# Reshaping a nanobody against 3-dehydroquinate dehydratase

The surface this nanobody covers is a patchwork of helices and loops, with aromatic side chains, a pair of glycines and a scattering of charged and polar groups. It belongs to bacterial 3-dehydroquinate dehydratase, our target. All the structures and binding outcomes here are computed, and none has been measured in a lab.

Target sequence: MTNADTAGSAGTTGTQDGRRLRFALLNGLNMTNLGRRDQNIYGSIASLQALEDLVAEVGDAVGVDVTAFHSNHEGDLVDFLEANPHMDGYVINPGGLWAFGDPTRIALEETGRPFVEVHFANIFATGHLSTFTQSCDATVMGLRHHGYIGAVVALAASVRAPASN

Starting nanobody: QVQLVETGGGLVQAGGSLRLSCAASGSTSNVQLYGWFRQAPGKEREFVATILVADDYTYYADSVKGRFTISRDNGKNMVYLQMHSLKPEDTAIYYCAAVKRDDDDDFLFDLYWGQGTQVTVSS

The predicted pose of the binder on its target:
């Protein structure tokens, strides 16, 4: 028995076995500079590029094509989202945009697609209340790079689930 | 640590103009964004405007778009909010804010607030 694909399945079979999903992975403000000050910033991951590659590999294993994008410039993030509005879902670590990144948050909302917010640290424990949390479908925080892996797998499962609950 | 000090608040008549200044000091080299928020009596603090340090990208709340301009002077560590066409509903304490990468944890981005400056718009 096949499950209906609730994202973009109008007029097609929604199956867990047939359709690859497309996600964008976004990393915002100052994620590219993290390794320059502390070699342990990514834990066992050597660079942002290595993180993006790992996430793409995990995505592929669960039937998801991941397009990765990162910038220190919020305008670039907004432009990317406007150019890529038809993904099945988005995963974003806003980096330094957590408090003030409304342009990016609104661009994500305007896609009409689900997204998961990721943070390496447990930002809630230090009183950092992300503006993205009000718009996202879920937030994963405190698990370093593993949060990205969890976000992709969980979002894929959620997008593939029947449209109830 | 970042210290933020707002100046330039005061009483102004409706339709008037005012410029707020925010002097940033301390460890400012890793500040990523500056912004302005405001809080009217009995209301929640609300976003007004942001400016990104990397490229001076700006964003404004709908309620102030076209009337307020945020800007920076890189050489002076100053952030400004130029306000025109002021309305009684703009009456609030205005706060400067900064987001900076934490000195001890590269994965945290700390939010710093100034003490606020009162803007009162009389009708």
């Amino acid at each position: 028995m096949t499950n209906a694909d609730t994202a973009g399945s109008a007029g097609t079979t929604g199956t867990q076995d047939g359709r690859r999903l497309r996600f964008a992975l976004l990393n915002g403000l100052n994620m590219t500079n993290l390794g320059r000050r502390d070699q342990n910033i990514y834990g066992s991951i050597a660079s942002l590029q290595a993180l993006e590659d790992l996430v793409a590999e995990v995505g592929d294993a669960v039937g998801v094509d991941v397009t990765a994008f990162h910038s220190n410039h919020e305008g670039d993030l907004v432009d990317f989202l406007e150019a890529n509005p038809h993904m099945d879902g988005y995963v974003i670590n806003p980096g330094g945009l957590w408090a003030f990144g409304d342009p990016t948050r609104i661009a994500l909302e305007e896609t009409g697609r689900p997204f998961v917010e990721v943070h390496f640290a447990n930002i809630f424990a230090t009183g950092h209340l992300s503006t993205f949390t009000q718009s996202c479908d879920a937030t994963v925080m405190g698990l370093r790079h593993h949060g990205y892996i969890g976000a992709v797998v969980a979002l894929a499962a959620s997008v593939r689930a029947p449209a109830s609950n | 640590q970042v210290q933020l000090v707002e100046t330039g608040g005061g009483l102004v008549q409706a339709g008037g103009s005012l410029r707020l200044s925010c002097a940033a000091s301390g460890s400012t080299s890793n500040v990523q964004l500056y912004g302005w928020f405001r809080q009217a009596p009995g209301k929640e603090r609300e976003f007004v405007a942001t400016i990104l340090v990397a490229d001076d990208y700006t964003y404004y709340a709908d309620s102030v778009k076209g009337r307020f301009t945020i800007s920076r002077d890189n050489g002076k560590n100053m952030v400004y909010l130029q306000m025109h066409s002021l309305k009684p509903e703009d009456t609030a304490i205005y706060y400067c804010a900064a987001v900076k990468r934490d000195d001890d944890d590269d994965f945290l981005f700390d939010l710093y607030w100034g003490q606020g400056t009162q803007v009162t718009v009389s009708s």

Residues are numbered sequentially along each chain, without an antibody numbering scheme. The 123-residue binder meets the target with its three variable loops, CDR1, CDR2 and CDR3, and with part of its framework. Each trial makes one or two swaps in the best design so far and is compared with it.

## Trial 1: D106G

What happens when Asp106 in the binder's CDR3 becomes glycine?

Result: Computed binding goes down sharply. Asp106 lies against the target's Arg37 and forms a salt bridge with it, whereas the glycine variant cannot be placed reliably. Losing the charge pair is a likely cause, though glycine may also loosen the loop. Asp106 stays.

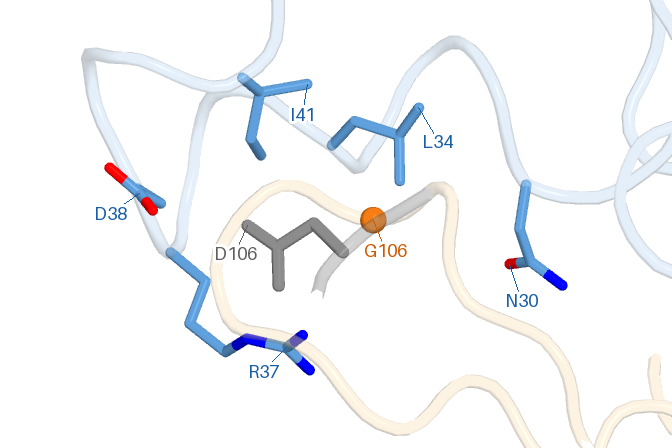
D106G laid onto the earlier design's pose, with the old side chain in gray, the new residue in orange and target residues, including Leu34 and Arg37, in blue. Only one of the repeated predictions is pictured each time, with dashes for its possible hydrogen bonds; the text goes by what most predictions agree on, which may be fewer bonds.

## Trial 2: L33V and A54R

How does the binder fare with valine at 33 in CDR1 and arginine at 54 in CDR2?

Result: Computed binding goes down, and neither swap is kept. Leu33 rests on the target's Leu29 and Phe100, while Ala54 only grazes its Asn72 and His73. The variant's pose is uncertain. Valine may be too short or arginine too bulky, but the two effects cannot be separated.

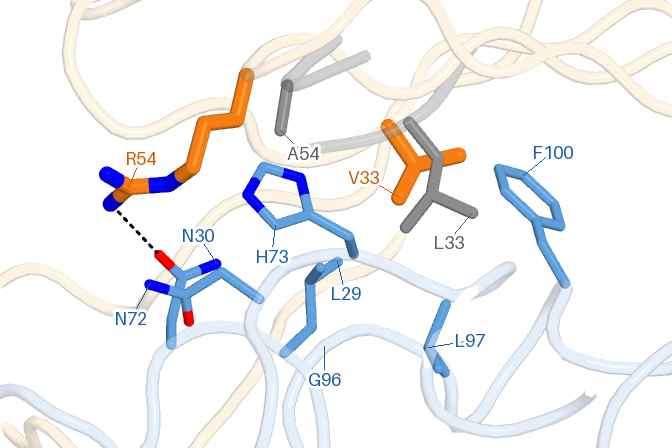
L33V and A54R, with target residues including Leu29, Asn72, His73 and Phe100.

## Trial 3: T50I

What if isoleucine replaces Thr50 in the binder's CDR2?

Result: Computed binding goes up by a large margin. Both residues sit against the target's Phe100, but isoleucine trades threonine's hydroxyl for more hydrocarbon, which probably suits the nonpolar ring better. The binder's Phe47 now reaches that ring too. Its Tyr57 gains a hydrogen bond to the backbone of target Gly75, while its Arg101 loses one to the backbone of target Asn30. T50I is carried forward.

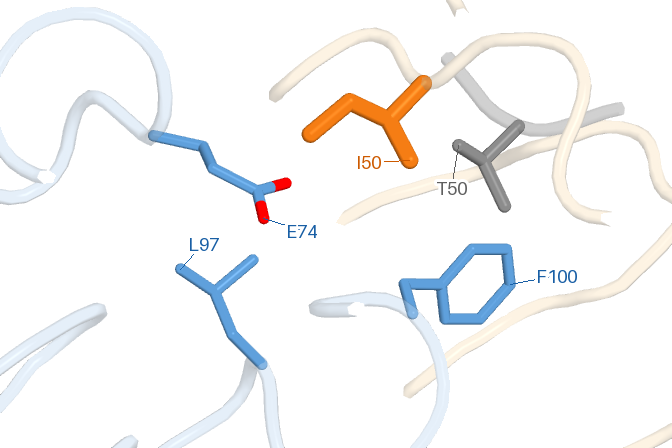
T50I beside the target's Glu74, Leu97 and Phe100.

## Trial 4: Q32D and V99G

What comes of putting aspartate at 32 in CDR1 and glycine at 99 in CDR3?

Result: The pair sends computed binding up, and both swaps are kept. Gln32 gives up a hydrogen bond to the target's Asn30, Val99 gives up contact with its Phe100, and neither replacement touches the target consistently.

The gain may come from CDR3 settling differently. The binder's Phe107 forms a backbone-to-backbone hydrogen bond with target Gly96, and its Leu108 meets target Trp98. Meanwhile, its Phe109 exchanges contact with the target's Gly95 and Trp98 for Leu29.

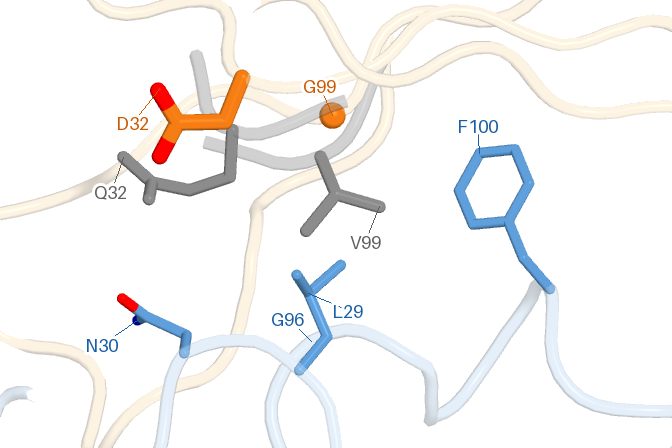
Q32D and V99G with the target's Leu29, Asn30, Gly96 and Phe100.

## Trial 5: S29G and L33I

How does the design respond to glycine at 29 and isoleucine at 33, both in CDR1?

Result: Computed binding rises, making this the best design so far. Binder position 29 has no lasting contact before or after. Leu33 by now touches only the target's Phe100, while Ile33 reaches its Leu29 too, suggesting that the different branching fits this nonpolar spot.

Elsewhere, the binder's Asp32 hydrogen-bonds to target Asn30, its Leu52 meets target Asn72, and its Asp105 forms a salt bridge with target Arg144. The backbone bond to target Gly96 disappears, as do the contacts of binder Leu108 with the target's Trp98 and Ile123.

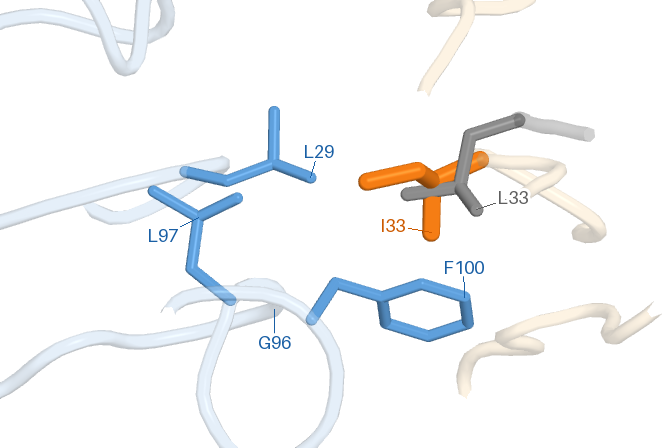
L33I among the target's Leu29, Gly96, Leu97 and Phe100.

## Trial 6: D110S

What does serine do in place of the binder's Asp110 in CDR3?

Result: Computed binding stays about level. Aspartate only brushes the target's Trp98 and His128, and serine is similarly loose against those residues and Thr126. The negative charge seems to add little here. The swap is not adopted.

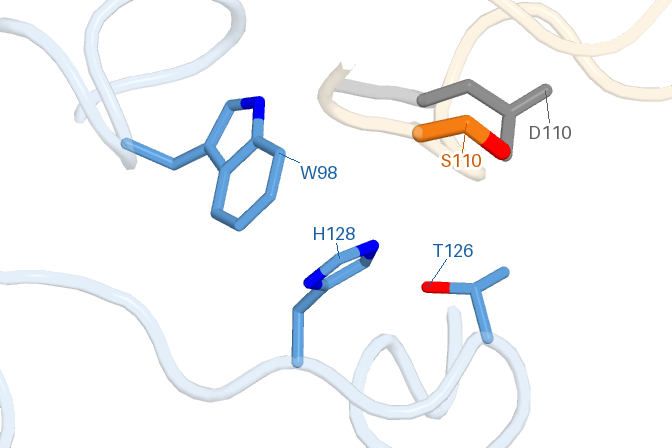
D110S near the target's Trp98, Thr126 and His128.

## Trial 7: F109W

What happens if the binder's Phe109 in CDR3 becomes tryptophan?

Result: Computed binding falls steeply. In the best design so far, Phe109 lies over the target's Gly95, Gly96 and Trp98. Glycines let a ring approach the backbone closely, so there may be little room for tryptophan's double ring, although the variant yields no dependable pose to check this against. Phe109 remains.

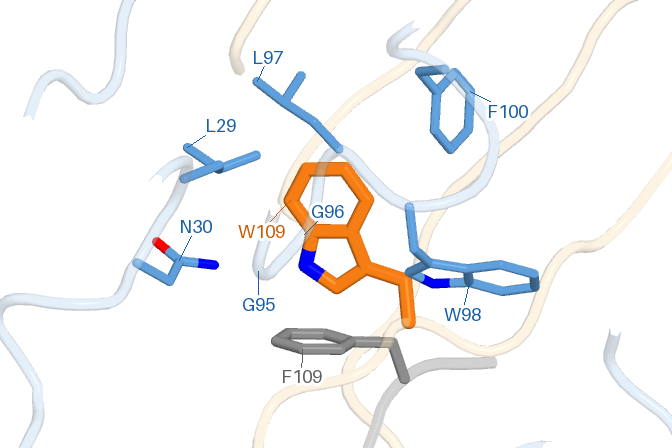
F109W laid onto the earlier design's pose, near the target's Gly95, Gly96 and Trp98.

## Trial 8: Y57H

How does histidine compare with the binder's Tyr57 in CDR2?

Result: Computed binding goes far down, so Tyr57 stays. Tyrosine leans on the target's His73 and hydrogen-bonds to the backbone of its Gly75. With histidine, the binder's placement is uncertain. The shorter side chain plausibly cannot do both jobs.

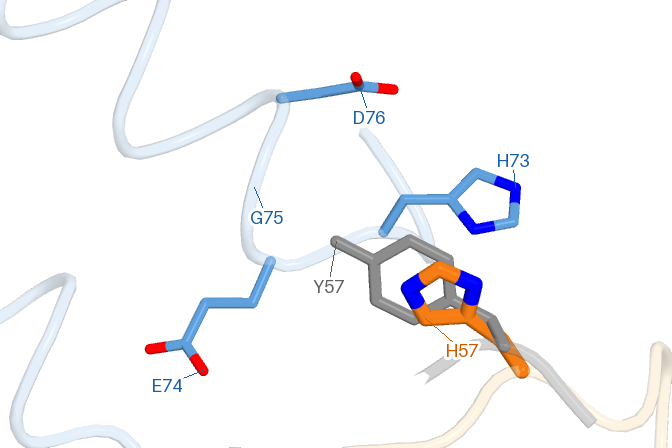
Y57H with the target's His73, Glu74, Gly75 and Asp76.

## Trial 9: D103E

What if the binder's Asp103 in CDR3 is lengthened to glutamate?

Result: There is essentially no change in computed binding. Either acid makes only glancing contact with the target's Arg37, so the extra reach appears to buy nothing. The design keeps Asp103.

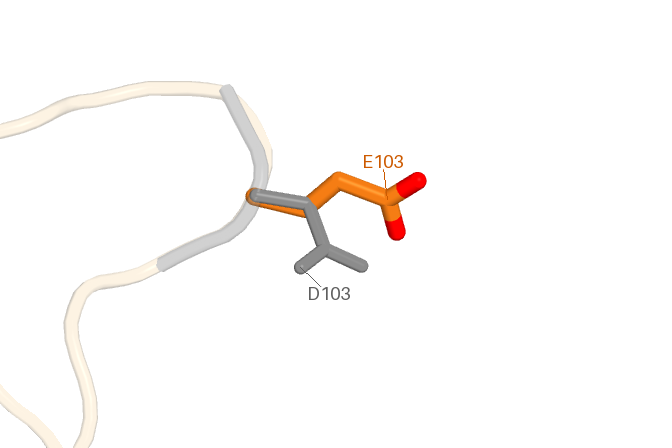
D103E, with no target residue close enough to be drawn.

## Trial 10: G99I and F109Y

What follows when CDR3 takes isoleucine at 99 and tyrosine at 109?

Result: Computed binding drops a long way, and both swaps are discarded. Gly99 hardly meets the target's Phe100, whereas Ile99 presses on both that ring and target Ala99. Tyr109 keeps phenylalanine's contacts and adds a hydrogen bond to target Asn30, along with backbone hydrogen bonds to the target's Trp98 and His128.

Other contacts appear along CDR3, but the binder's Phe47 leaves target Phe100 and its Phe107 leaves target Asn33. With so much gained, the contacts alone do not explain the drop.

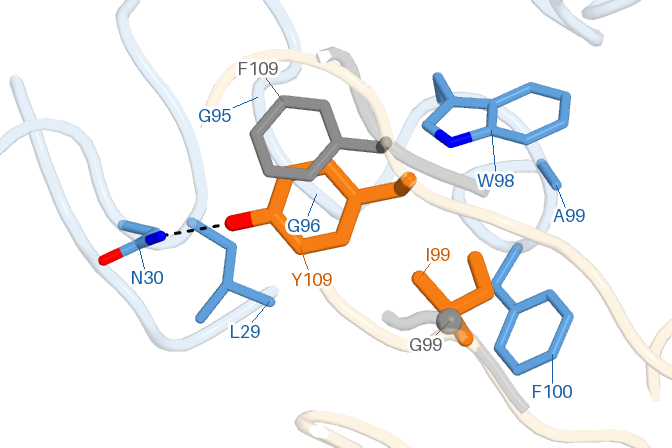
G99I and F109Y, with target residues including Asn30, Trp98, Ala99 and Phe100.

## Trial 11: G99V

What does returning binder position 99 to valine do on its own?

Result: Down goes computed binding, and by a lot. Valine restores the contact with target Phe100 that glycine scarcely makes, so the loss is not obvious from the contacts. Perhaps a branched side chain here keeps CDR3 from its preferred shape, which would also fit the isoleucine in trial 10. Gly99 stays, and this reversal supports its part in the gain of trial 4.

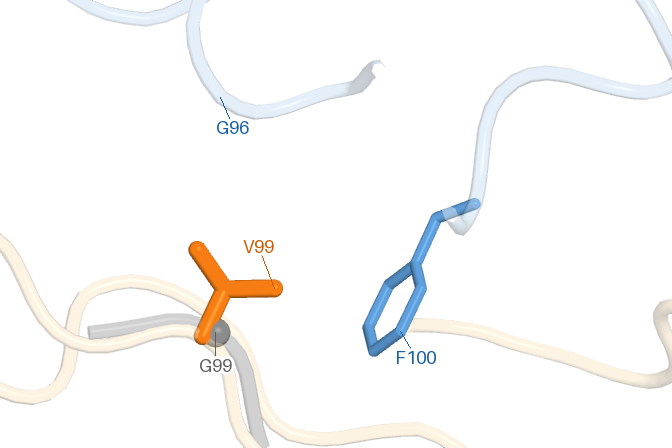
G99V beside the target's Gly96 and Phe100.

## Trial 12: I50A and Y57V

How does the binder do with alanine at 50 and valine at 57 in CDR2?

Result: Computed binding goes down heavily. Ile50 covers the target's Phe100, and Tyr57 engages its His73 and Gly75. The smaller replacements probably fall short of these partners, but there is no trustworthy pose, and neither swap can be blamed alone. Both are dropped.

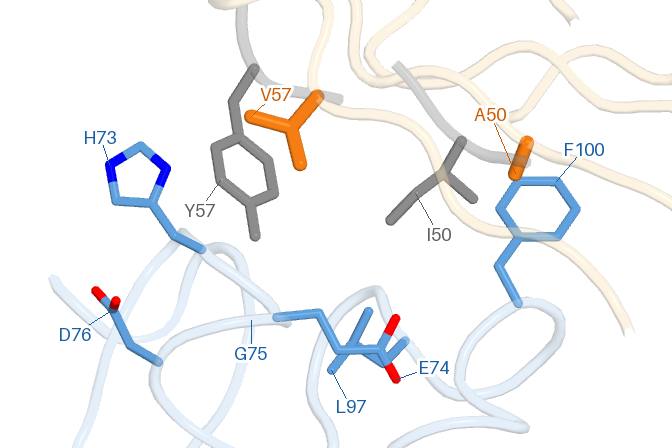
I50A and Y57V, with target residues including His73, Gly75 and Phe100.

## Trial 13: I50K

What about lysine at binder position 50?

Result: The swap brings a large fall in computed binding and is not kept. The pose shifts, and where Ile50 sat on the target's Phe100, Lys50 merely skims its Ile41. The binder's Ile33, Phe47 and Leu52 lose touch with the target's Leu29, Phe100 and Asn72, respectively. Burying a charge is costly, and the order of isoleucine, then threonine, then lysine suggests that this site prefers a nonpolar side chain.

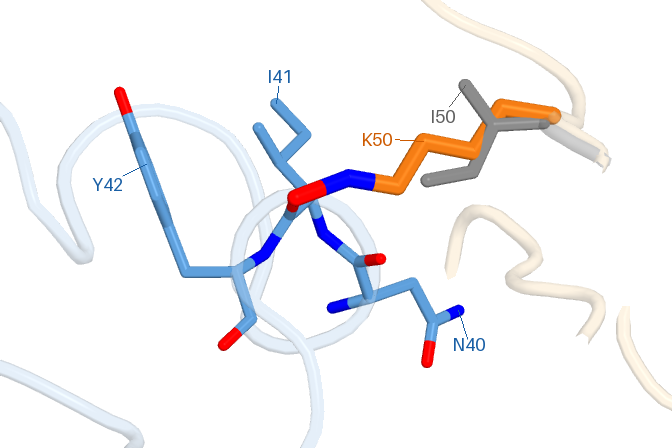
I50K, with the old binder laid onto the new pose, near the target's Asn40, Ile41 and Tyr42.

## Trial 14: L52Y

What changes when tyrosine replaces the binder's Leu52 in CDR2?

Result: Computed binding goes down. Tyrosine keeps leucine's contacts with the target's Leu29 and Asn72, reaches its His73, and hydrogen-bonds to its backbone at Asn72 and Glu74. CDR3 gains contacts too, yet binder Phe47 comes off target Phe100 and binder Phe107 comes off target Asn33. Accommodating the ring may cost more than the new bonds return. Leu52 is retained.

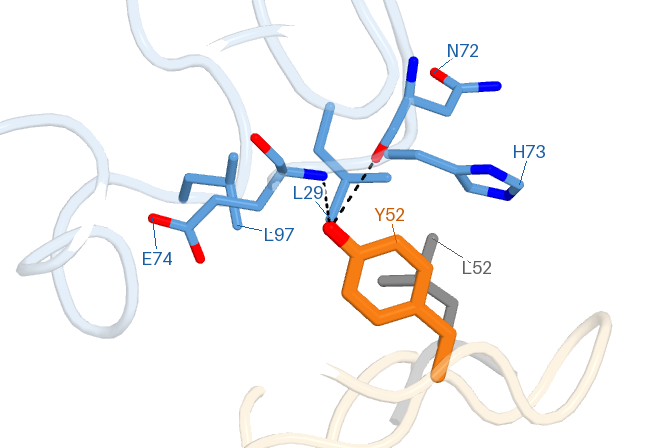
L52Y with the target's Leu29, Asn72, His73, Glu74 and Leu97.

## Trial 15: F107W and D110F

What is the effect of tryptophan at 107 and phenylalanine at 110 in CDR3?

Result: Computed binding plunges, and neither swap survives. Phe107 nestles among the target's Met31, Asn33, Leu34 and Phe120, while Asp110 sits at the fringe of its Trp98 and His128. The variant has no convincing placement. Either larger side chain could be crowding the interface.

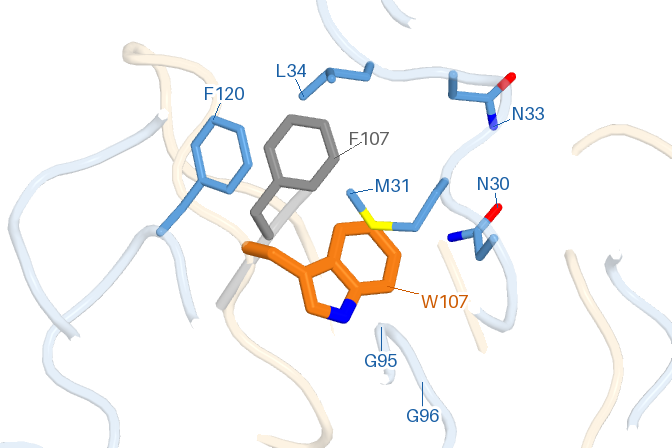
F107W, with target residues including Met31, Asn33, Leu34 and Phe120.

## Trial 16: R101H and F109M

How do histidine at 101 and methionine at 109 in CDR3 play out?

Result: Together they take computed binding down sharply. Arg101 sits near the like charge of target Arg37, whereas His101 lightly touches target Leu34. Met109 only grazes the target's His128, in place of phenylalanine's fit over its Gly95, Gly96 and Trp98. Binder Phe107 also loses target Asn33. Losing the ring may outweigh any relief from repulsion, but neither swap is tested alone. Both are set aside.

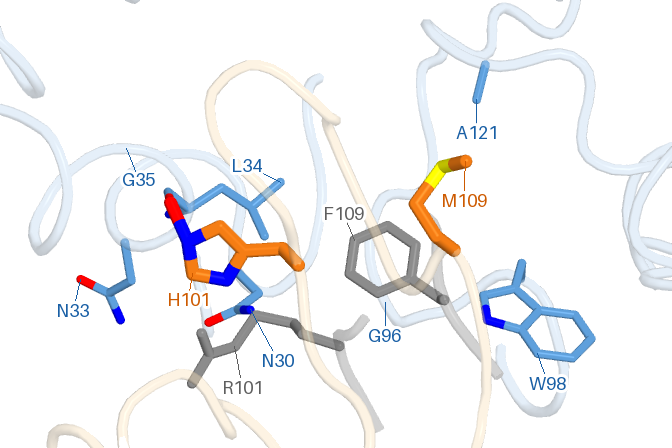
R101H and F109M, with target residues including Leu34, Gly96 and Trp98.

## Trial 17: I33L

What happens when binder position 33 returns to leucine?

Result: Computed binding moves down, so Ile33 stays. Leucine holds on to the target's Phe100 but misses its Leu29. The wider changes of trial 5 also reverse, including the bonds from binder Asp32 to target Asn30 and from binder Asp105 to target Arg144. Since the binder still has Gly29, this points to isoleucine as a contributor to that earlier gain.

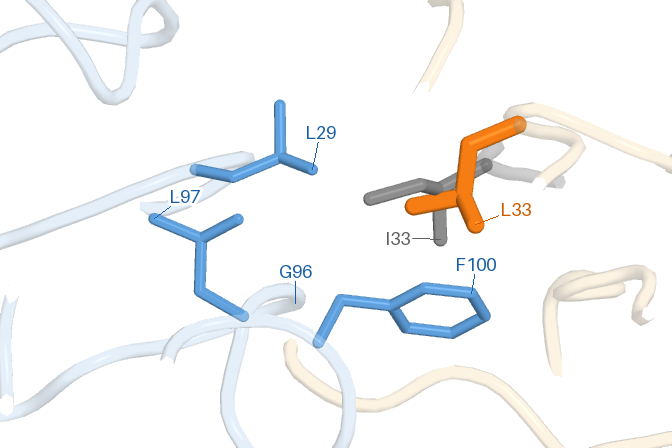
I33L among the target's Leu29, Gly96, Leu97 and Phe100.

## The resulting design

The best design overall comes from trial 5 and carries S29G, Q32D, L33I, T50I and V99G. Its computed binding is far above that of the starting nanobody, and its interface is predicted with confidence.

Final nanobody: QVQLVETGGGLVQAGGSLRLSCAASGSTGNVDIYGWFRQAPGKEREFVAIILVADDYTYYADSVKGRFTISRDNGKNMVYLQMHSLKPEDTAIYYCAAGKRDDDDDFLFDLYWGQGTQVTVSS

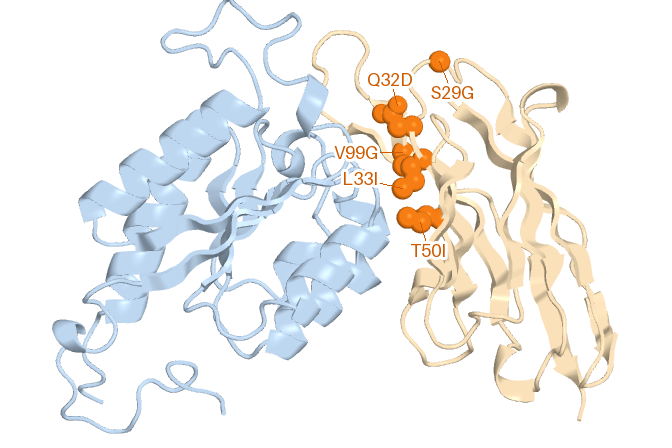
The whole final complex, with the target in pale blue, the binder in pale orange and the side chains that differ from the start as orange spheres.

## What this target wants from a binder

The predictions favor a nonpolar cradle around the target's Phe100, built from the binder's Ile33, Phe37, Phe47, Ile50, Ala97 and Leu111. Isoleucine is the best of the residues tried at both 33 and 50. At nearby binder position 99, glycine is preferred even though it makes less contact.

They also favor keeping the binder's aromatic residues: Phe109 over the target's glycine pair, Tyr57 by its His73 and Gly75, and probably Phe107 by its Leu34 and Phe120. Binder position 106 appears to need an acid to pair with target Arg37, while 103 and 110 tolerate the mild swaps tried.

The binder changes to avoid are lysine at 50, branched side chains at 99, larger rings at 109, tyrosine at 52, shorter residues at 57 and glycine at 106. Extra contacts alone are a poor guide on this surface, since several variants add them while computed binding goes down.